A phenylalanine on a β-strand of the target, a GFA family protein from Pseudomonadota, offers an aromatic surface to a 75-residue minibinder. Whether each change raises or lowers binding is a computed prediction, as is every structure, and none has been checked by experiment.

Target sequence: MSNSSNQAYRVHTGNCLCGAVRYKVTGPLRDVVNCHCSLCRKFHGHYGAYTAAPRENVFIKNENNLLAWYRGMNNHARRGFCVVCGSSLFWDLEDAATLSIAVGTLDQPTGLHTTTHIYTVDKGDYYNLSEGLQELPKGLGASKYSVS

Starting binder sequence: DLKEELREAFEKDPEEFHKRFAKALKTSSLPKNARRFMKALLRAVARGENRIEDLLDMLDDIPDEAPAFARRVLQ

Structure prediction before any mutation:
């Protein structure tokens, strides 16, 4: 990288279905991970598809306080959604350096690719997985950005 | 037009612009989340990772605060 004017990132935008909750994200985005855990299945009505970014690289515009958070019995993680339209936007693990973002809420083009299924031990019985993607019975471990 | 004045200041002296912008962020009444994101963008612009326009476009997201903030940077 000999040219300092070569800009590698751009600011991506995204929003819930109704537009009431909007966000910007920049910097490196993690490849998309599909989480098949039972919590994701119940929250999304299917597996959850997430990218992630460092928290400081995400700006959430929530002027009317329509972004709500659900926190389950495991009180370290919360799930962000729009109270008007129900869109799932975020998964937020307490103390993690990153925020997970529901990839379907990003405006296209994203430049992202799905690479991994996780928690496949909890996969719903009504669908098959795409061939060619990494399948992990449980989570990614501690080596990458957090996922739901 | 404030974005254009800020862009000109950046192009004339990026290091001085960085110092002034960082100081203005530190002393501003901007929402904490906007300050955090703009600080990250300011660092990324200095490293050549984002365009100056990405940082200046944040003024559209803080319209009530943007004029006073821009004046602080330019003075």
């Amino acid at each position: 990288m000999s040219n300092s004017s070569n800009q590698a990132y751009r600011v991506h935008t995204g929003n819930c279905l109704c537009g009431a909750v909007r966000y910007k994200v920049t910097g490196p985005l993690r490849d998309v991970v599909n989480c098949h855990c039972s919590l994701c299945r119940k929250f999304h009505g299917h597996y959850g598809a997430y990218t992630a970014a460092p928290r400081e690289n995400v700006f959430i515009k929530n002027e009317n306080n329509l972004l709500a958070w659900y926190r389950g019995m495991n009180n370290h993680a919360r799930r962000g959604f729009c109270v008007v339209c129900g869109s799932s936007l975020f998964w937020d693990l307490e103390d993690a350096a990153t925020l997970s973002i529901a990839v379907g809420t990003l405006d296209q083009p994203t430049g992202l690719h799905t690479t991994t299924h996780i928690y496949t031990v909890d996969k719903g019985d009504y669908y098959n997985l795409s061939e060619g993607l990494q399948e992990l019975p449980k989570g990614l471990g501690a080596s990458k950005y957090s996922v739901s | 037009d404030l974005k254009e004045e800020l862009r000109e200041a950046f192009e004339k002296d990026p290091e001085e612009f960085h110092k002034r912008f960082a100081k203005a962020l530190k002393t501003s009444s901007l929402p904490k989340n906007a300050r955090r994101f703009m600080k990250a963008l300011l660092r990324a612009v200095a490293r050549g990772e984002n365009r100056i326009e990405d940082l200046l476009d944040m003024l559209d997201d803080i319209p009530d605060e943007a004029p006073a903030f821009a004046r602080r940077v330019l003075q």

That phenylalanine is target F59. In the starting model, binder N33, A34 and F37 of helix 3 and M58 and D61 of helix 4 surround it, while the loop between these helices reaches target Y9. Each design mutates the parent, meaning the best binder up to that point.

Design 1 carries N50→G in the binder loop, where the asparagine hydrogen-bonds to target T26. Introduced into the parent, it produces a predicted gain in binding. Glycine only grazes target N6 and Y9, but binder L41 now packs on target V11 and binder D54 hydrogen-bonds to the V11 backbone, while binder A40 leaves target E56. A more flexible loop may let the helices settle differently. This design becomes the parent.

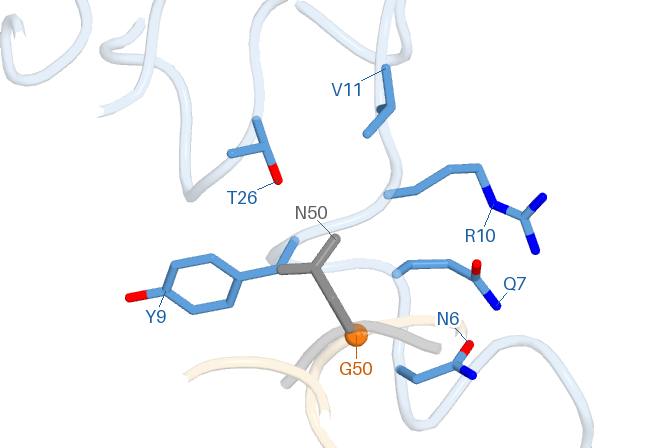
N50→G near target N6, Y9, V11 and T26, with the old side chain gray, the new one orange and target residues blue. The close-ups each come from a single predicted structure, whose polar contacts are dashed; the text counts only contacts that most of the models share.

Design 2 makes D61→N in helix 4, where the aspartate forms salt bridges with target K24 and K61 and packs on target F59. The predicted outcome is a large loss of affinity, and no reliable pose emerges. Asparagine is similar in size but neutral, suggesting that the lysines need a negative partner.

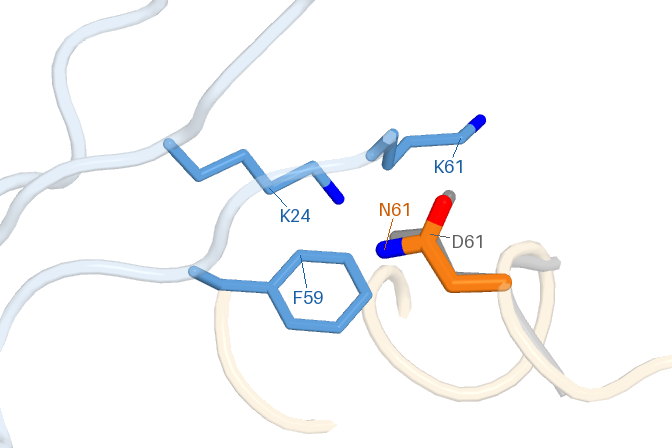
D61→N overlaid on the parent's pose, with target K24, F59 and K61.

Design 3, L41→E, replaces a helix 3 leucine that rests on target V11 and T26. The variant is computed to be strongly affinity-lowering and cannot be placed with confidence. A carboxylate probably pays heavily for shedding water in this largely nonpolar spot.

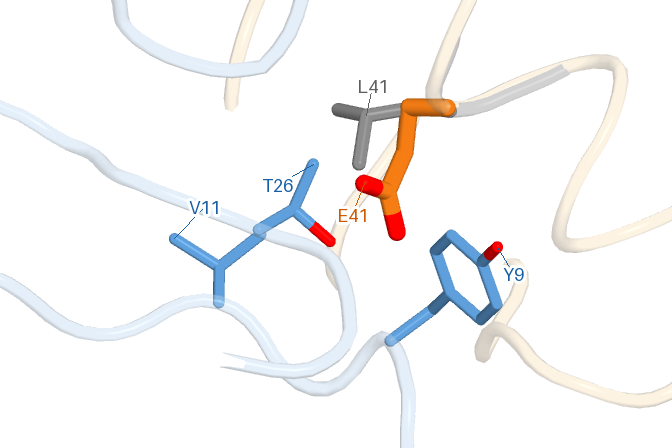
L41→E overlaid on the parent's pose, with target Y9, V11 and T26.

Design 4 applies D61→V to the aspartate that pairs with target K24 and K61. In the parent, this produces a large predicted loss in binding, with no dependable pose. Valine might suit target F59, but like asparagine it lacks the charge that seems to matter here.

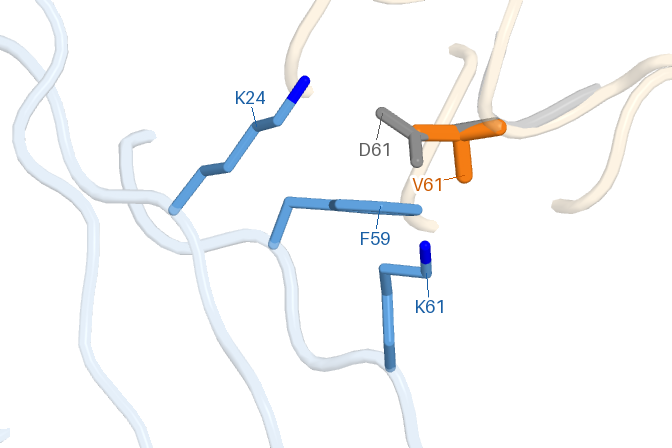
D61→V overlaid on the parent's pose, with target K24, F59 and K61.

Design 5 combines A44→Y in helix 3 with E49→D in the loop. Both original residues pack on target Y9, and E49 also shares a backbone hydrogen bond with it. The prediction is a gain of affinity. D49 preserves the glutamate's contacts, while Y44 spans target Y9, T26, G27 and N57 and hydrogen-bonds to N57. Binder A34 and A40 regain target F59 and E56, respectively, and binder R36 bonds to the target R55 backbone, although binder L41 leaves target V11. The tyrosine plausibly fills space that alanine left empty, but this design cannot separate the mutations. Both are carried forward.

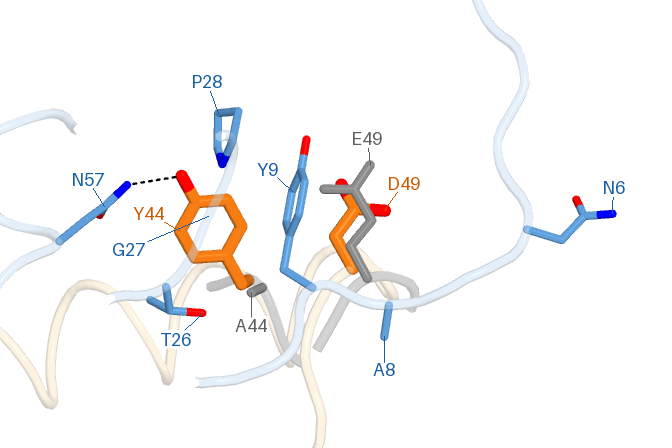
A44→Y and E49→D with target Y9, T26, G27 and N57.

Design 6 pairs Y44→A, removing the ring that spans target Y9 to N57, with G50→S, at a glycine that brushes target A8 and Y9. The variant is predicted to be strongly affinity-lowering. Both new residues merely skim target T26. Binder A34 and F37 lose target F59 and V11, respectively, and binder D49 loses its backbone bond to target Y9. Reduced packing, a stiffer loop or both could be responsible.

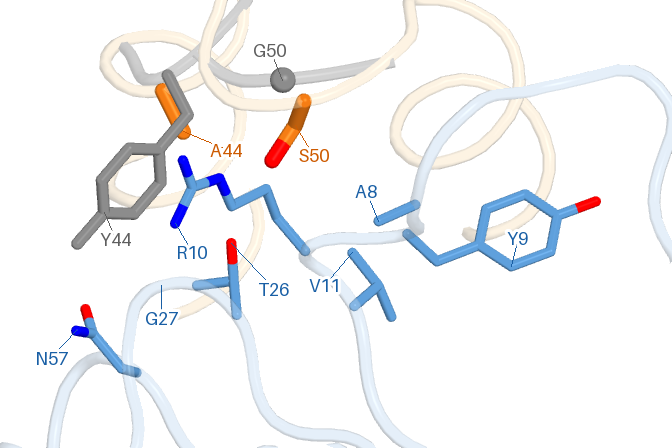
Y44→A and G50→S with target A8, Y9, T26, G27 and N57.

Design 7, N33→E, alters a helix 3 asparagine that packs on target F59 and hydrogen-bonds to the target I60 backbone. It produces a large computed drop in binding and leaves the pose uncertain. Glutamate is longer and cannot donate a hydrogen bond, so it probably fits this strand poorly.

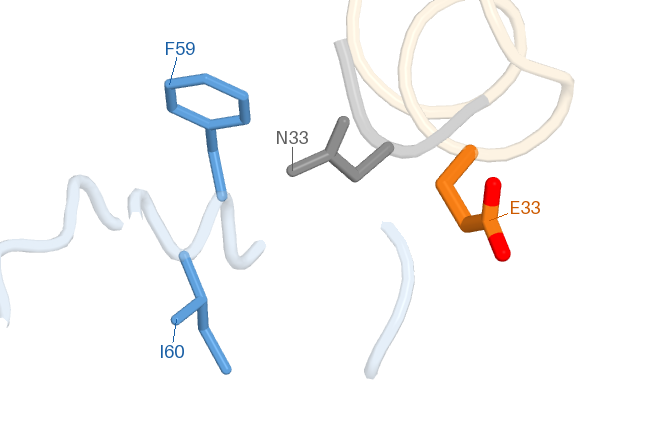
N33→E overlaid on the parent's pose, with target F59 and I60.

Design 8 tests L41→E in the current parent, where the leucine packs only on target T26. The expected outcome is a large loss of affinity, again without a reliable pose. Charge seems unwelcome here even without the target V11 contact, perhaps because leucine also supports the binder's fold.

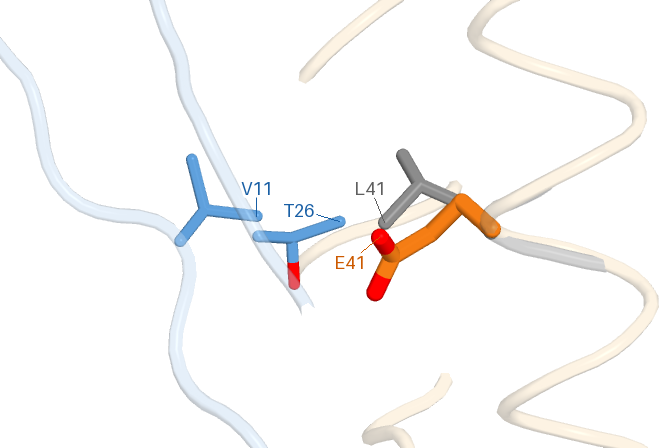
L41→E overlaid on the parent's pose, with target V11 and T26.

Design 9 introduces R51→M at a loop arginine in glancing contact with target A8, Y9 and R10. The variant is modelled as strongly affinity-lowering, and its placement is unresolved. Such light contacts do not explain the result.

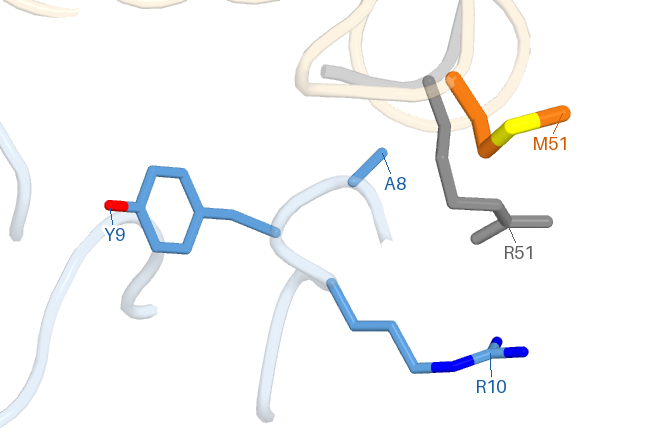
R51→M overlaid on the parent's pose, with target A8, Y9 and R10.

Design 10 makes R36→W in helix 3, where arginine packs on target E56 and hydrogen-bonds to the target R55 backbone. The substitution produces a large predicted loss in binding, and no convincing pose is found. A rigid, neutral indole is probably a poor substitute for a flexible cation beside a glutamate.

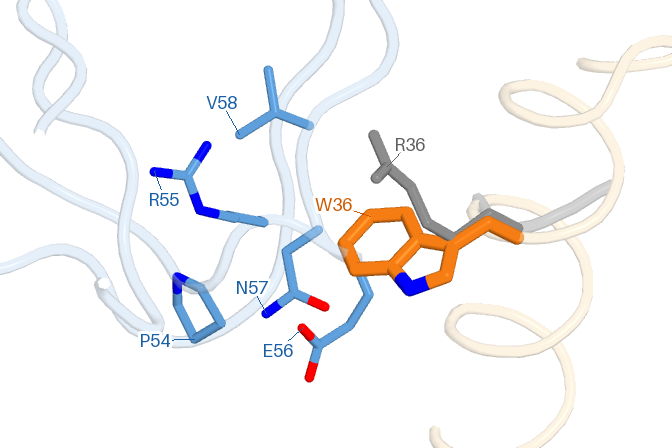
R36→W overlaid on the parent's pose, with target R55, E56 and N57.

Design 11, I52→V, shortens a helix 4 residue that has no persistent contact with the target. The computed outcome is a gain of affinity. Valine only brushes target N3, too little to explain the gain, though an adjustment of the binder's own packing is possible. This design becomes the parent.

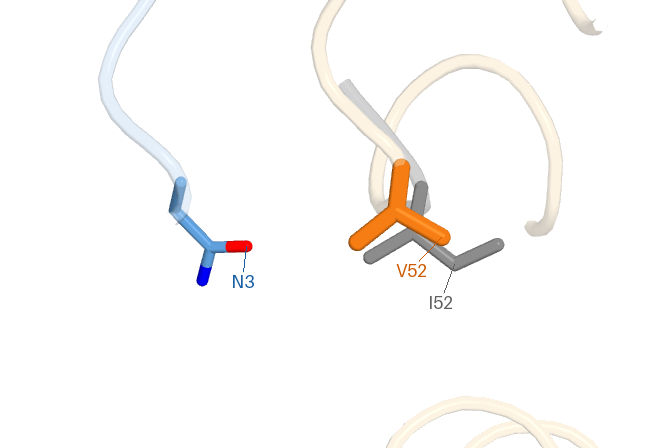
I52→V with target N3.

Design 12 joins Y44→S to R51→L. The tyrosine packs on target Y9, T26 and N57 and hydrogen-bonds to N57, while the arginine lies near the like charge of target R10. The variant is predicted to be strongly affinity-lowering. L51 packs on target R10, but S44 keeps only a faint contact with target Y9. Lost aromatic packing may outweigh any relief of repulsion, although the leucine could itself be costly, as methionine was.

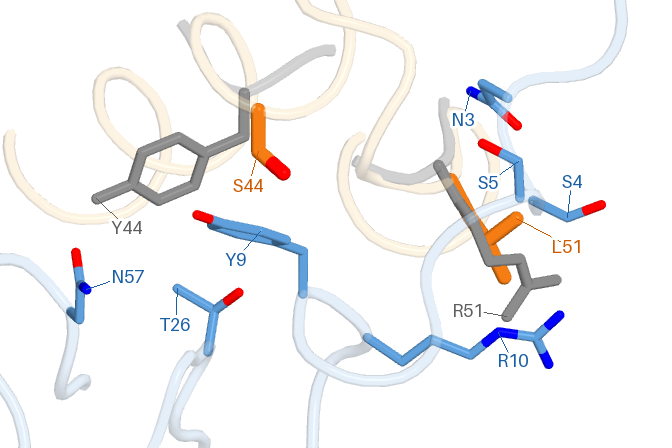
Y44→S and R51→L with target Y9, R10, T26 and N57.

Design 13 applies R36→Q to the arginine, which in this parent packs on target E56. The mutation produces a predicted loss in binding. Glutamine retains that packing, but binder A40 loses its own contact with target E56. As with tryptophan, the missing positive charge is a plausible cause.

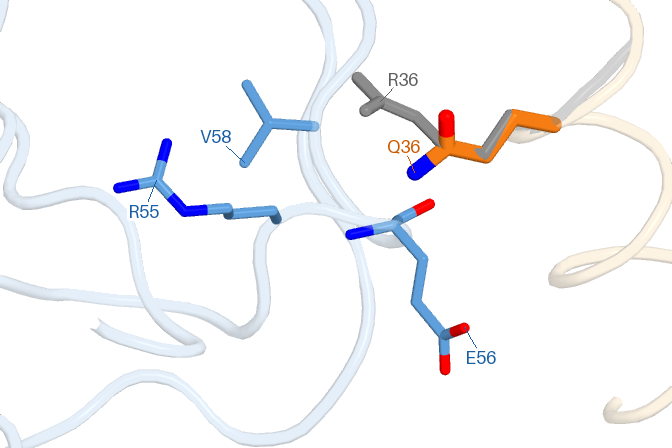
R36→Q with target R55, E56 and V58.

Design 14 carries F37→L and D57→L. The helix 3 phenylalanine lies across target V11, K24 to T26 and N57 to F59, whereas the helix 4 aspartate just reaches target K24. The prediction is a large loss of affinity, with no trustworthy pose. Leucine probably cannot cover the ring's broad footprint, but removing an acid near a lysine may also contribute.

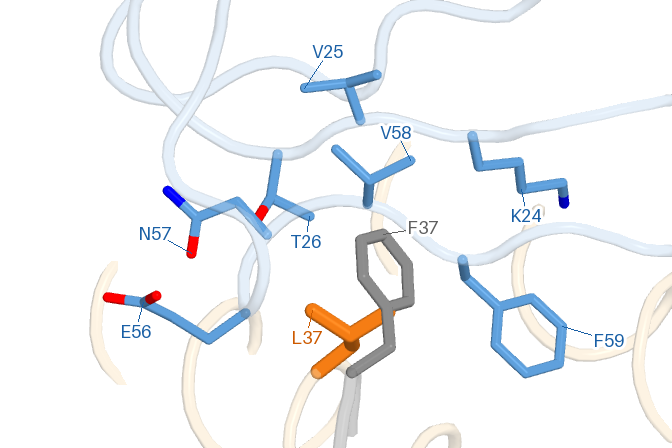
F37→L with target K24, V25, T26, N57, V58 and F59.

Design 15, A34→M, enlarges a helix 3 alanine that sits against target F59. The variant is computed to be strongly affinity-lowering. Methionine still touches target F59 and binder Y44 gains target P28, but binder D61 no longer packs on F59. The longer side chain likely crowds a closely fitted site.

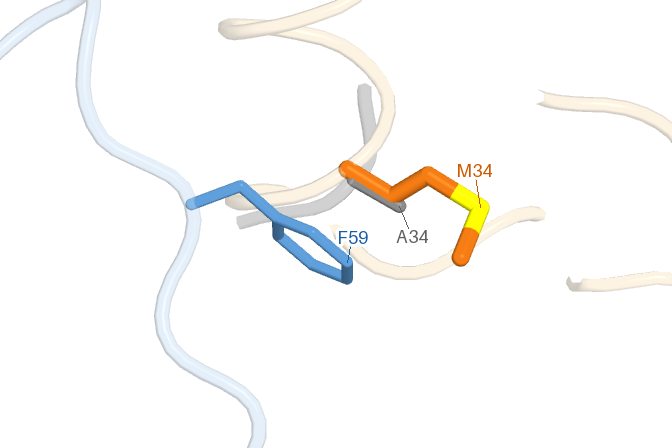
A34→M with target F59.

Design 16 makes A40→V in helix 3, where alanine packs on target E56. Placed in the parent, it produces a predicted loss in binding. Valine keeps the contact, but binder Y44 stops packing on target N57. The branched side chain, also less suited to a helix, may nudge the surfaces apart.

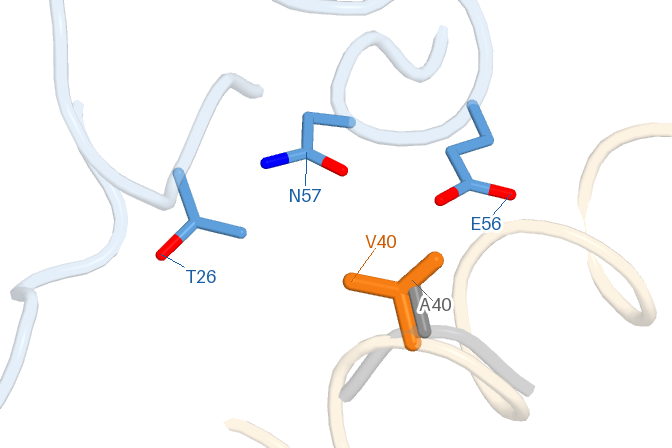
A40→V with target T26, E56 and N57.

Design 17 introduces P14→T in helix 2, at a proline with no lasting target contact. The expected outcome is a large loss of affinity, and the pose becomes uncertain. Interface contacts offer no explanation, but proline may help organize the binder's fold.

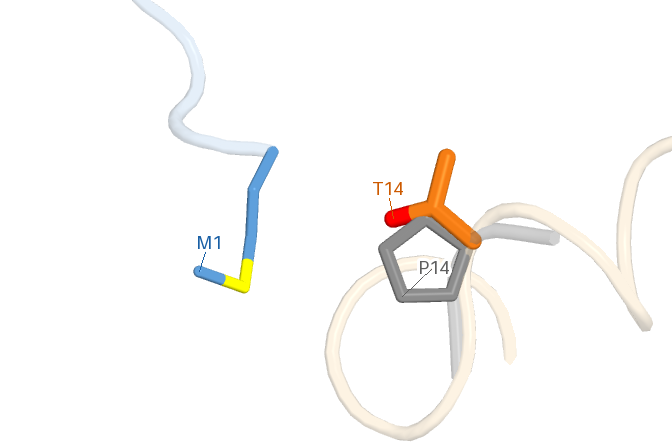
P14→T overlaid on the parent's pose, with target M1.

Design 18 combines F10→Y, at a helix 1 residue that grazes target N3, with R36→Q, at the arginine on target E56. The variant is modelled as strongly affinity-lowering. Y10 makes no sustained target contact, and Q36 only skims target E56. Since R36→Q alone costs less, the added hydroxyl appears to contribute, possibly by disturbing packing within the binder.

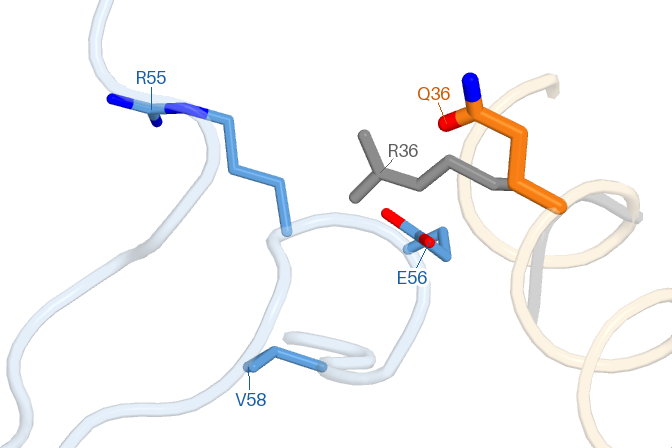
R36→Q with target R55, E56 and V58.

Design 19 makes Y44→A alone, removing the ring that contacts target Y9, T26 and N57. It produces a large predicted loss in binding. Alanine keeps only target Y9, and binder A40 leaves target E56. New packing of binder L41 on target V11 and binder R47 on target Y9 does not compensate. Isolated in this way, the tyrosine appears to be a major contributor.

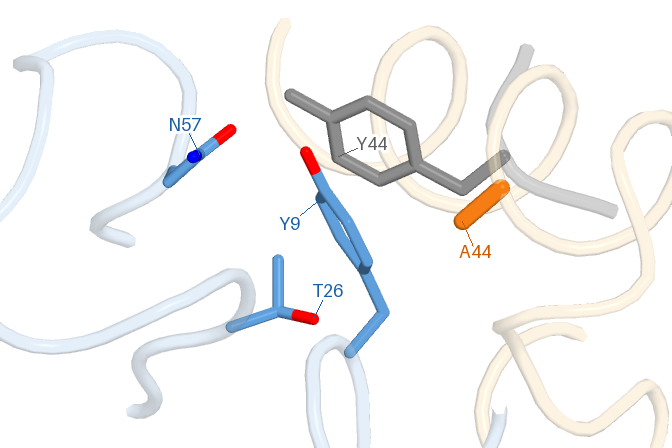
Y44→A with target Y9, T26 and N57.

The best binder overall is design 11, which carries A44→Y, E49→D, N50→G and I52→V. It is predicted to bind far better than the starting design, and its interface is modelled with confidence.

Final binder sequence: DLKEELREAFEKDPEEFHKRFAKALKTSSLPKNARRFMKALLRYVARGDGRVEDLLDMLDDIPDEAPAFARRVLQ

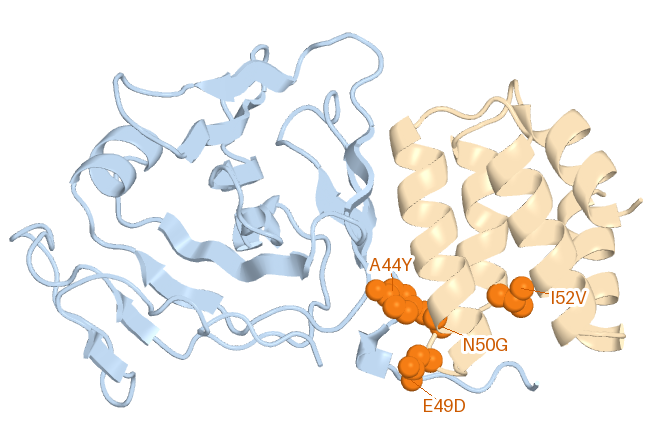
The whole final complex, with the target pale blue, the binder pale orange and side chains that differ from the start as orange spheres.

Against this target, the predictions favor a helix that lays aromatic rings on the strands and neighboring loops. Binder Y44 bridges target Y9, T26 and N57, and binder F37 covers the surface from target V11 to F59, although F37 was never mutated alone. Around them, the models prefer small residues at binder positions 34 and 40, a nonpolar leucine at 41, and asparagine at 33 to bond with the target I60 backbone. Complementary charges flank this core, with binder D61 between target K24 and K61 and binder R36 beside target E56. Glycine at 50 and valine at 52 are favored, apparently for indirect reasons, as is keeping binder P14 and R51. The changes predicted to weaken binding, and so best avoided, include shrinking binder position 44, adding bulk at 34 or 40, placing an acid at 33 or 41, and removing the charge at 36 or 61.